# Shaping a minibinder against an acyl carrier protein

A phenylalanine, the largest hydrophobic side chain of the site, sits at one end of a helical patch on this target, an acyl carrier protein from Burkholderiales. A 66-residue minibinder was modelled against that patch. All structures and outcomes here were computed, so experiments might tell a different story.

Target sequence: MRPRLFREDQQLLALAALRVDDSICEFAREFDCRKVDTWIIRAVYEQLQMRLRHLHPAFPVRADDRLKEDLFLDDDDLEMDLVHEIEERTGRSLKDFSANPCRGKVVTVSDLVLFFQAQPKAESAT

Starting binder: MSYVERLLEAFKAEGFPEAMRESILRYLVERLGYDPDGGESEEAREKAIEVLEFVLEQVRRARRAR

Predicted complex (target, then binder):
Amino acid sequence: MRPRLFREDQQLLALAALRVDDSICEFAREFDCRKVDTWIIRAVYEQLQMRLRHLHPAFPVRADDRLKEDLFLDDDDLEMDLVHEIEERTGRSLKDFSANPCRGKVVTVSDLVLFFQAQPKAESAT
Amino acid sequence: MSYVERLLEAFKAEGFPEAMRESILRYLVERLGYDPDGGESEEAREKAIEVLEFVLEQVRRARRAR
Repeated sequence: MRPRLFREDQQLLALAALRVDDSICEFAREFDCRKVDTWIIRAVYEQLQMRLRHLHPAFPVRADDRLKEDLFLDDDDLEMDLVHEIEERTGRSLKDFSANPCRGKVVTVSDLVLFFQAQPKAESAT
Repeated sequence: MSYVERLLEAFKAEGFPEAMRESILRYLVERLGYDPDGGESEEAREKAIEVLEFVLEQVRRARRAR
């Protein structure tokens, strides 16, 4: 076991212990659901929980958690697995994000939600 | 009662929900190799203690600061 991975697990377990009363409801309240698709909010929350299932069956994610520094998700996790599942669930295409105002600035979980909100819906056919 | 069991009881005394205590125990067993029946390696037991002490101390510090 790598020492850094073990220490990361300790910190995540401590976060979960401090957040025993959190639910998706607390997470969702950080967003204006009139401006942000609730389907995106749920997809991001649940897919992050799936990535953390080795520690906790329903990790209490918060909107201001930093993806790399607080949740210890590396670039491969974010670019290969997590965002692909969110794209599939939300229908928000990852083919082109050059016009996305959040491009290159996604640090927190809330940034990730807003990134997908700004992405166009995928075409059902070319 | 083993020291690991005493630490788990300390979580109960701090008011941790049973679901959270079960989640921590599952991590100790599945990822660190802890054995509730006492058959774990010394390394697994030492790592289990390290995790429990760290988490418990973080919770206690947070509660004292309030």

The binder's second and third helices lay across the target's helical stretch from Phe6 to Leu18, and the second also reached the target's His54 and Leu55. Each candidate was made from the running best and compared with it.

## The rim near His54

The first candidate changed two residues in the binder's second helix: alanine 19 to glutamate and arginine 31 to glutamate. Ala19 had no stable contact, while Arg31 rested against the target's His54. The candidate ranked higher and became the running best. Glu19 made no stable contact either, and Glu31 only grazed His54. The added negative charge may have helped, but neither mutation could be credited alone.

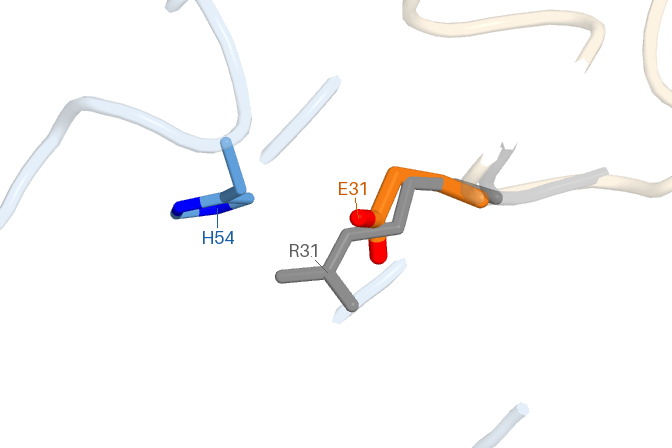
Arginine 31 to glutamate beside the target's His54, with the old side chain gray, the new one orange and target residues blue. Throughout, dashed lines are the polar contacts of just the one model drawn; only those that persist from model to model count as bonds in the text.

Next, glutamate 31 to asparagine replaced the side chain grazing His54. Predicted affinity was lower, and Glu31 stayed. Asn31 formed a hydrogen bond to the His54 backbone, so the contacts did not explain the loss. A new hydrogen bond does not guarantee a gain.

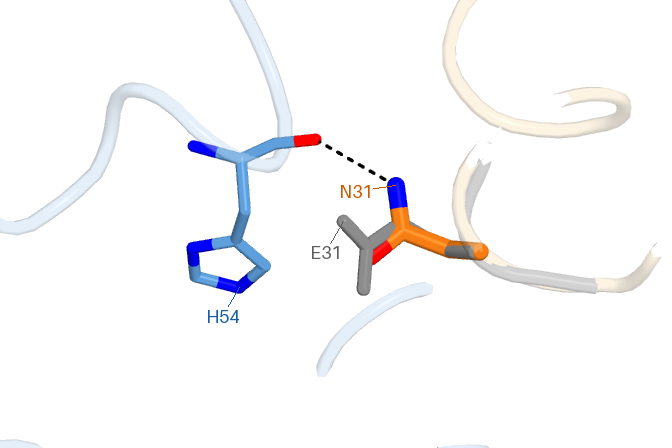
Glutamate 31 to asparagine, with the target's His54.

## The third helix and the fold behind it

Valine 55 to tyrosine altered a third-helix residue nestled against the target's Leu13 and Ala14. Computed binding went down sharply, and the mutation was dropped. No reliable pose emerged, probably because a large ring could not fit where the helices met so closely.

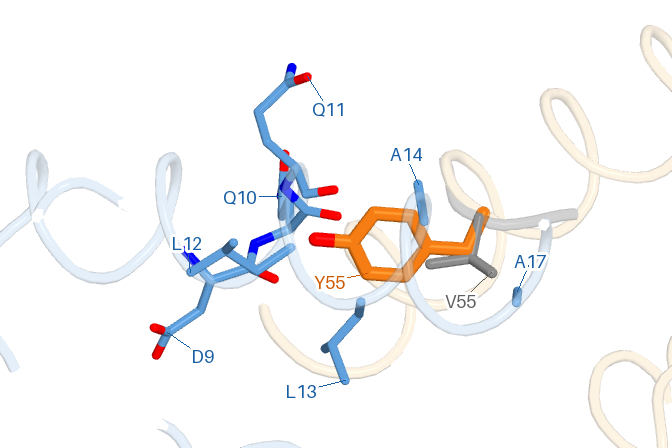
Valine 55 to tyrosine, laid onto the earlier pose near the target's Gln10, Leu13, Ala14 and Ala17.

One turn away, the binder's Val51 touched the target's Phe6. With valine 51 to histidine, the candidate ranked far lower and was set aside. The model could not place it with confidence. A bulkier, more polar ring likely suited this hydrophobic spot poorly.

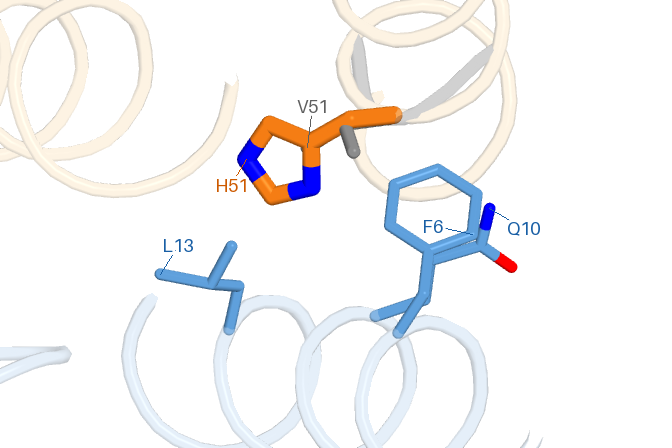
Valine 51 to histidine, laid onto the earlier pose beside the target's Phe6, Gln10 and Leu13.

Phenylalanine 11 to alanine shrank a first-helix residue that had no lasting contact with the target. Predicted affinity was higher, and the mutation was carried forward. Ala11 made no lasting contact either, so any benefit was presumably indirect, perhaps through how the binder's helices settled together.

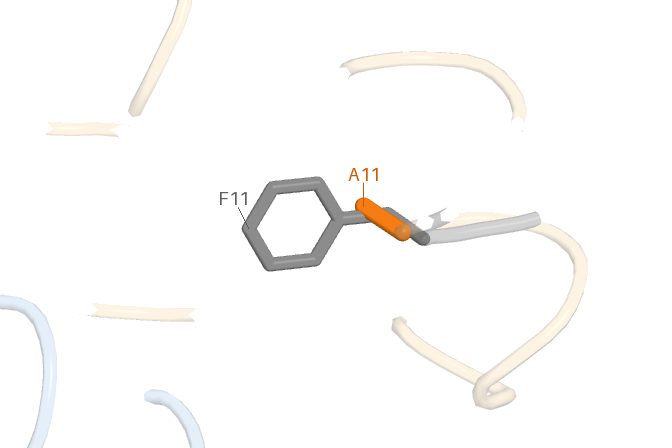
Phenylalanine 11 to alanine, with no target residue close enough to be drawn.

Valine 55 to asparagine returned to the binder position facing Leu13 and Ala14. This candidate ranked far lower, and valine was retained. Its pose was uncertain. Asparagine is close to valine in size, but its amide is costly to bury without partners. Together with the tyrosine result, this suggested a need for a side chain both compact and nonpolar.

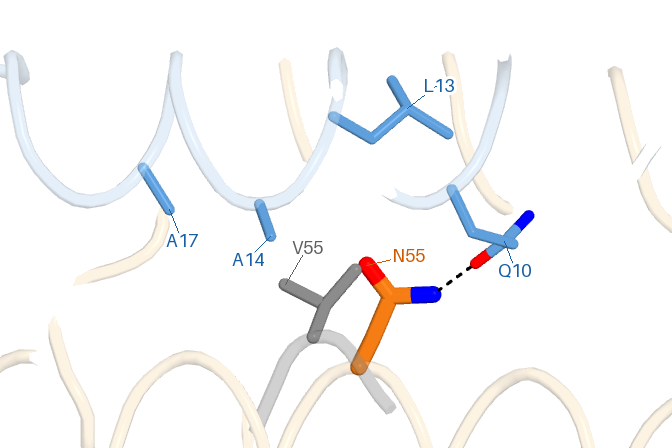
Valine 55 to asparagine among the target's Gln10, Leu13, Ala14 and Ala17.

## The second helix and the His56 loop

In the running best, the binder's Met20 lay against the target's Ala16, Ala17 and His56. Methionine 20 to asparagine left computed binding about level and was not adopted. Asn20 kept only the Ala17 contact, which suggested that methionine's longer reach added little.

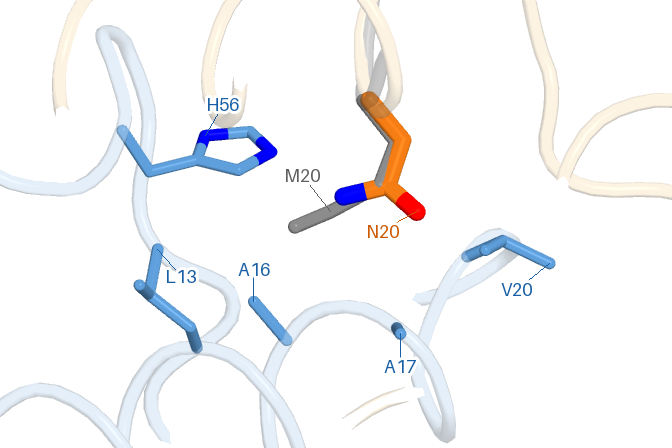
Methionine 20 to asparagine, with the target's Leu13, Ala16, Ala17, Val20 and His56.

Glutamate 19 to lysine was then paired with glutamate 31 to glutamine. By this stage Glu19 leaned on the target's His56, and Glu31 still skimmed His54. The ranking hardly moved, so both glutamates remained. Lys19 had no stable contact, and Gln31 skimmed His54 as before. Unless the effects cancelled, neither negative charge was essential.

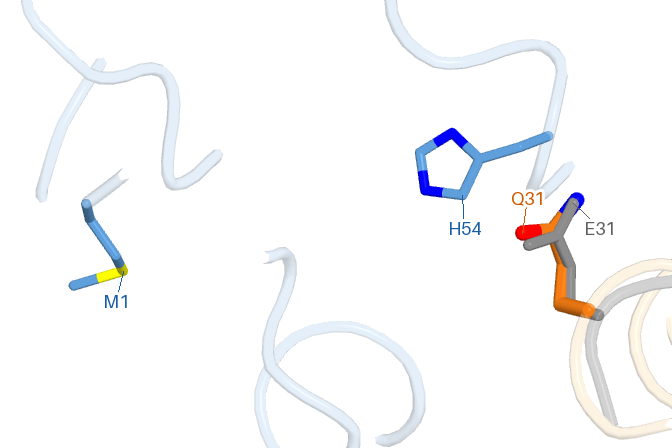
Glutamate 31 to glutamine, with the target's Met1 and His54.

Glutamate 19 to aspartate shortened the side chain touching His56 while keeping its charge. Predicted affinity was much the same, and the running best stood. Asp19 had no persistent contact, again suggesting that this touch on the loop was dispensable.

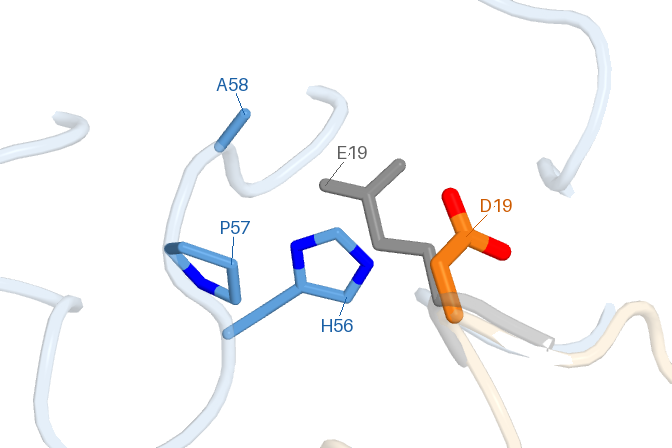
Glutamate 19 to aspartate near the target's His56, Pro57 and Ala58.

The binder's Ser23, originally hydrogen-bonded to the target's Leu55 backbone, now rested against His56. With serine 23 to alanine, computed binding went up, giving a new running best. Ala23 kept the His56 contact. Alanine favors helices, and removing a hydroxyl that no longer had a steady target partner may have made burial easier.

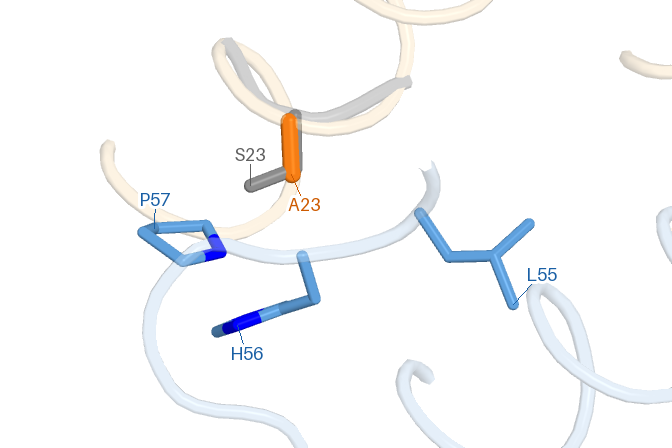
Serine 23 to alanine beside the target's Leu55, His56 and Pro57.

Tyrosine 27 to histidine changed a binder residue that hydrogen-bonded to the target's Asp9 and pressed against Asp9, Leu13, His54 and Leu55. The candidate ranked far lower and was discarded. His27 still touched Asp9 and Leu13, but lost the hydrogen bond and the contacts with His54 and Leu55. The smaller ring apparently could not bridge the two parts of the site.

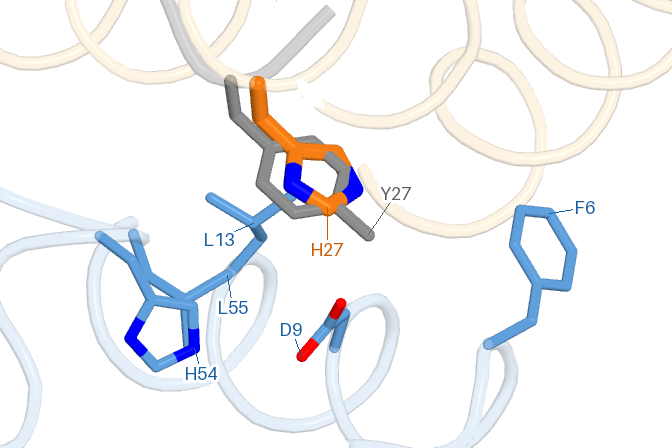
Tyrosine 27 to histidine among the target's Phe6, Asp9, Leu13, His54 and Leu55.

## Along the Phe6 helix

One candidate combined isoleucine 24 to tyrosine with glutamate 50 to valine. Ile24 had brushed the target's Leu13, while Glu50 lay against Phe6 and hydrogen-bonded to Gln10. Predicted affinity was lower, and neither mutation was kept.

Tyr24 met Leu13 and hydrogen-bonded to the backbones of Leu13 and Ala17. Val50 held on to Phe6 but lost the Gln10 bond. Elsewhere, the binder's Glu19, Met20 and Val59 lost touch with His56, Leu13 and Leu18, respectively. Crowding by tyrosine or the missing bond could have been responsible.

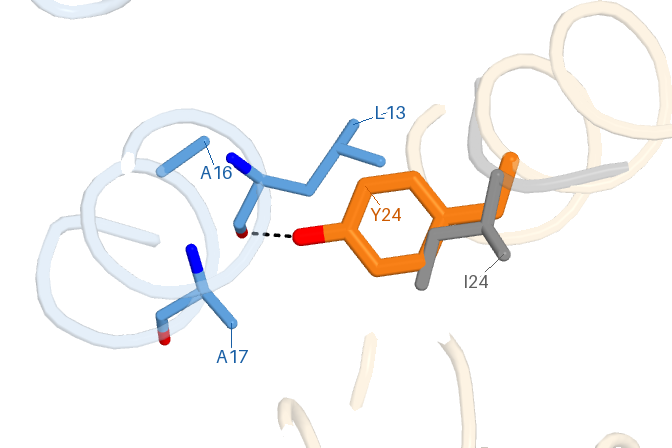
Isoleucine 24 to tyrosine, with the target's Leu13, Ala16 and Ala17.

Lysine 47 to isoleucine came with glutamine 58 to aspartate, both in the third helix. Lys47 had touched the target's Phe6, and Gln58 its Ala14. Computed binding went down, and the pair was rejected. The binder took a different pose, with Ile47 against the target's Phe6, Arg7 and Gln10. Asp58 touched Leu15 and formed a salt bridge with the target's Arg19, but sat near the like-charged Asp65. The new contacts seemingly did not repay the rearrangement, though neither mutation could be singled out.

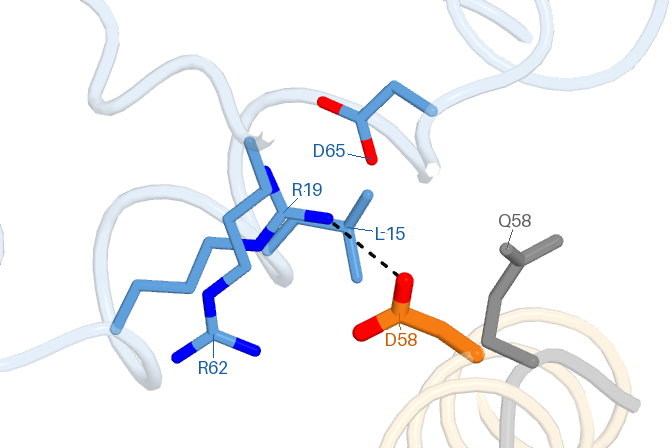
Glutamine 58 to aspartate, with the old binder laid onto the new pose near the target's Leu15, Arg19, Arg62 and Asp65.

Glutamate 50 to tryptophan replaced the binder residue that touched Phe6 and bonded to Gln10. Predicted affinity fell steeply, so Glu50 stayed. In an altered pose, Trp50 lay against the target's Arg7 and made a backbone hydrogen bond to Gln11. The large ring probably did not fit the original arrangement. Both replacements at this position had lost the Gln10 bond, hinting at its value.

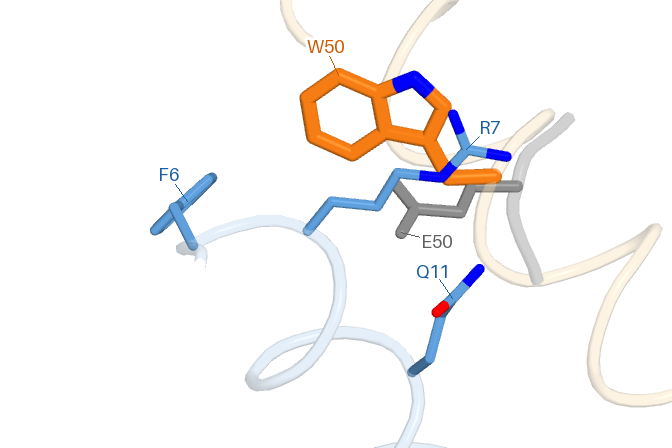
Glutamate 50 to tryptophan, with the old binder laid onto the new pose near the target's Phe6, Arg7 and Gln11.

## Beside Leu13 and His54

Isoleucine 24 to methionine accompanied glutamate 31 to histidine, at binder positions that only lightly touched the target's Leu13 and His54, respectively. The candidate ranked about the same and was not carried forward. Met24 remained marginal, while His31 settled against His54, a fuller contact that brought no evident benefit.

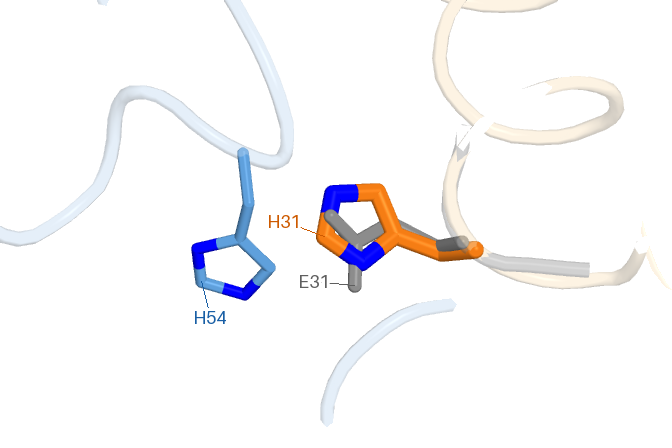
Glutamate 31 to histidine beside the target's His54.

Glutamate 31 to threonine put a short, branched residue in place of the one grazing His54. Computed binding held steady, and the running best was unchanged. Thr31 brushed the target's Asp9 instead, consistent with a fairly tolerant rim position.

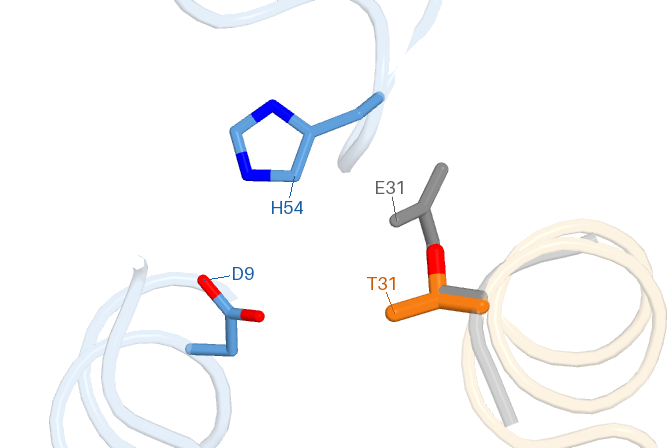
Glutamate 31 to threonine, with the target's Asp9 and His54.

## What the target wants from a binder

The best design carried phenylalanine 11 to alanine, alanine 19 to glutamate, serine 23 to alanine and arginine 31 to glutamate. It ranked far higher than the start, and its interface was predicted with confidence.

Final binder: MSYVERLLEAAKAEGFPEEMREAILRYLVEELGYDPDGGESEEAREKAIEVLEFVLEQVRRARRAR

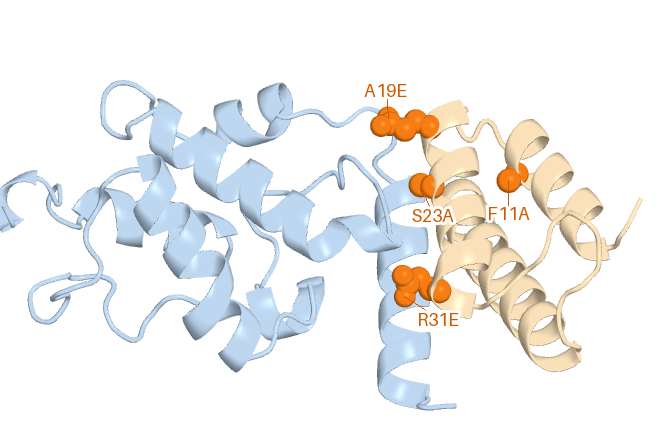
The final complex, with the target pale blue, the binder pale orange and side chains that differ from the start as orange spheres.

The predictions favored compact, nonpolar binder residues at position 51, against the target's Phe6, and at position 55, against Leu13 and Ala14. They favored tyrosine at 27, bonding to Asp9 while reaching Leu13, His54 and Leu55, and glutamate at 50, bonding to Gln10. The binder's Phe54 and Val59 extended the hydrophobic face but were never varied.

Around that core, alanine was preferred to serine at 23 and to phenylalanine at 11, while positions 19, 20 and 31 allowed more freedom, apart from asparagine at 31. The models argued against bulky or polar replacements for the two central valines, a shorter ring at 27, tryptophan at 50, and new polar contacts gained at the expense of the existing fit.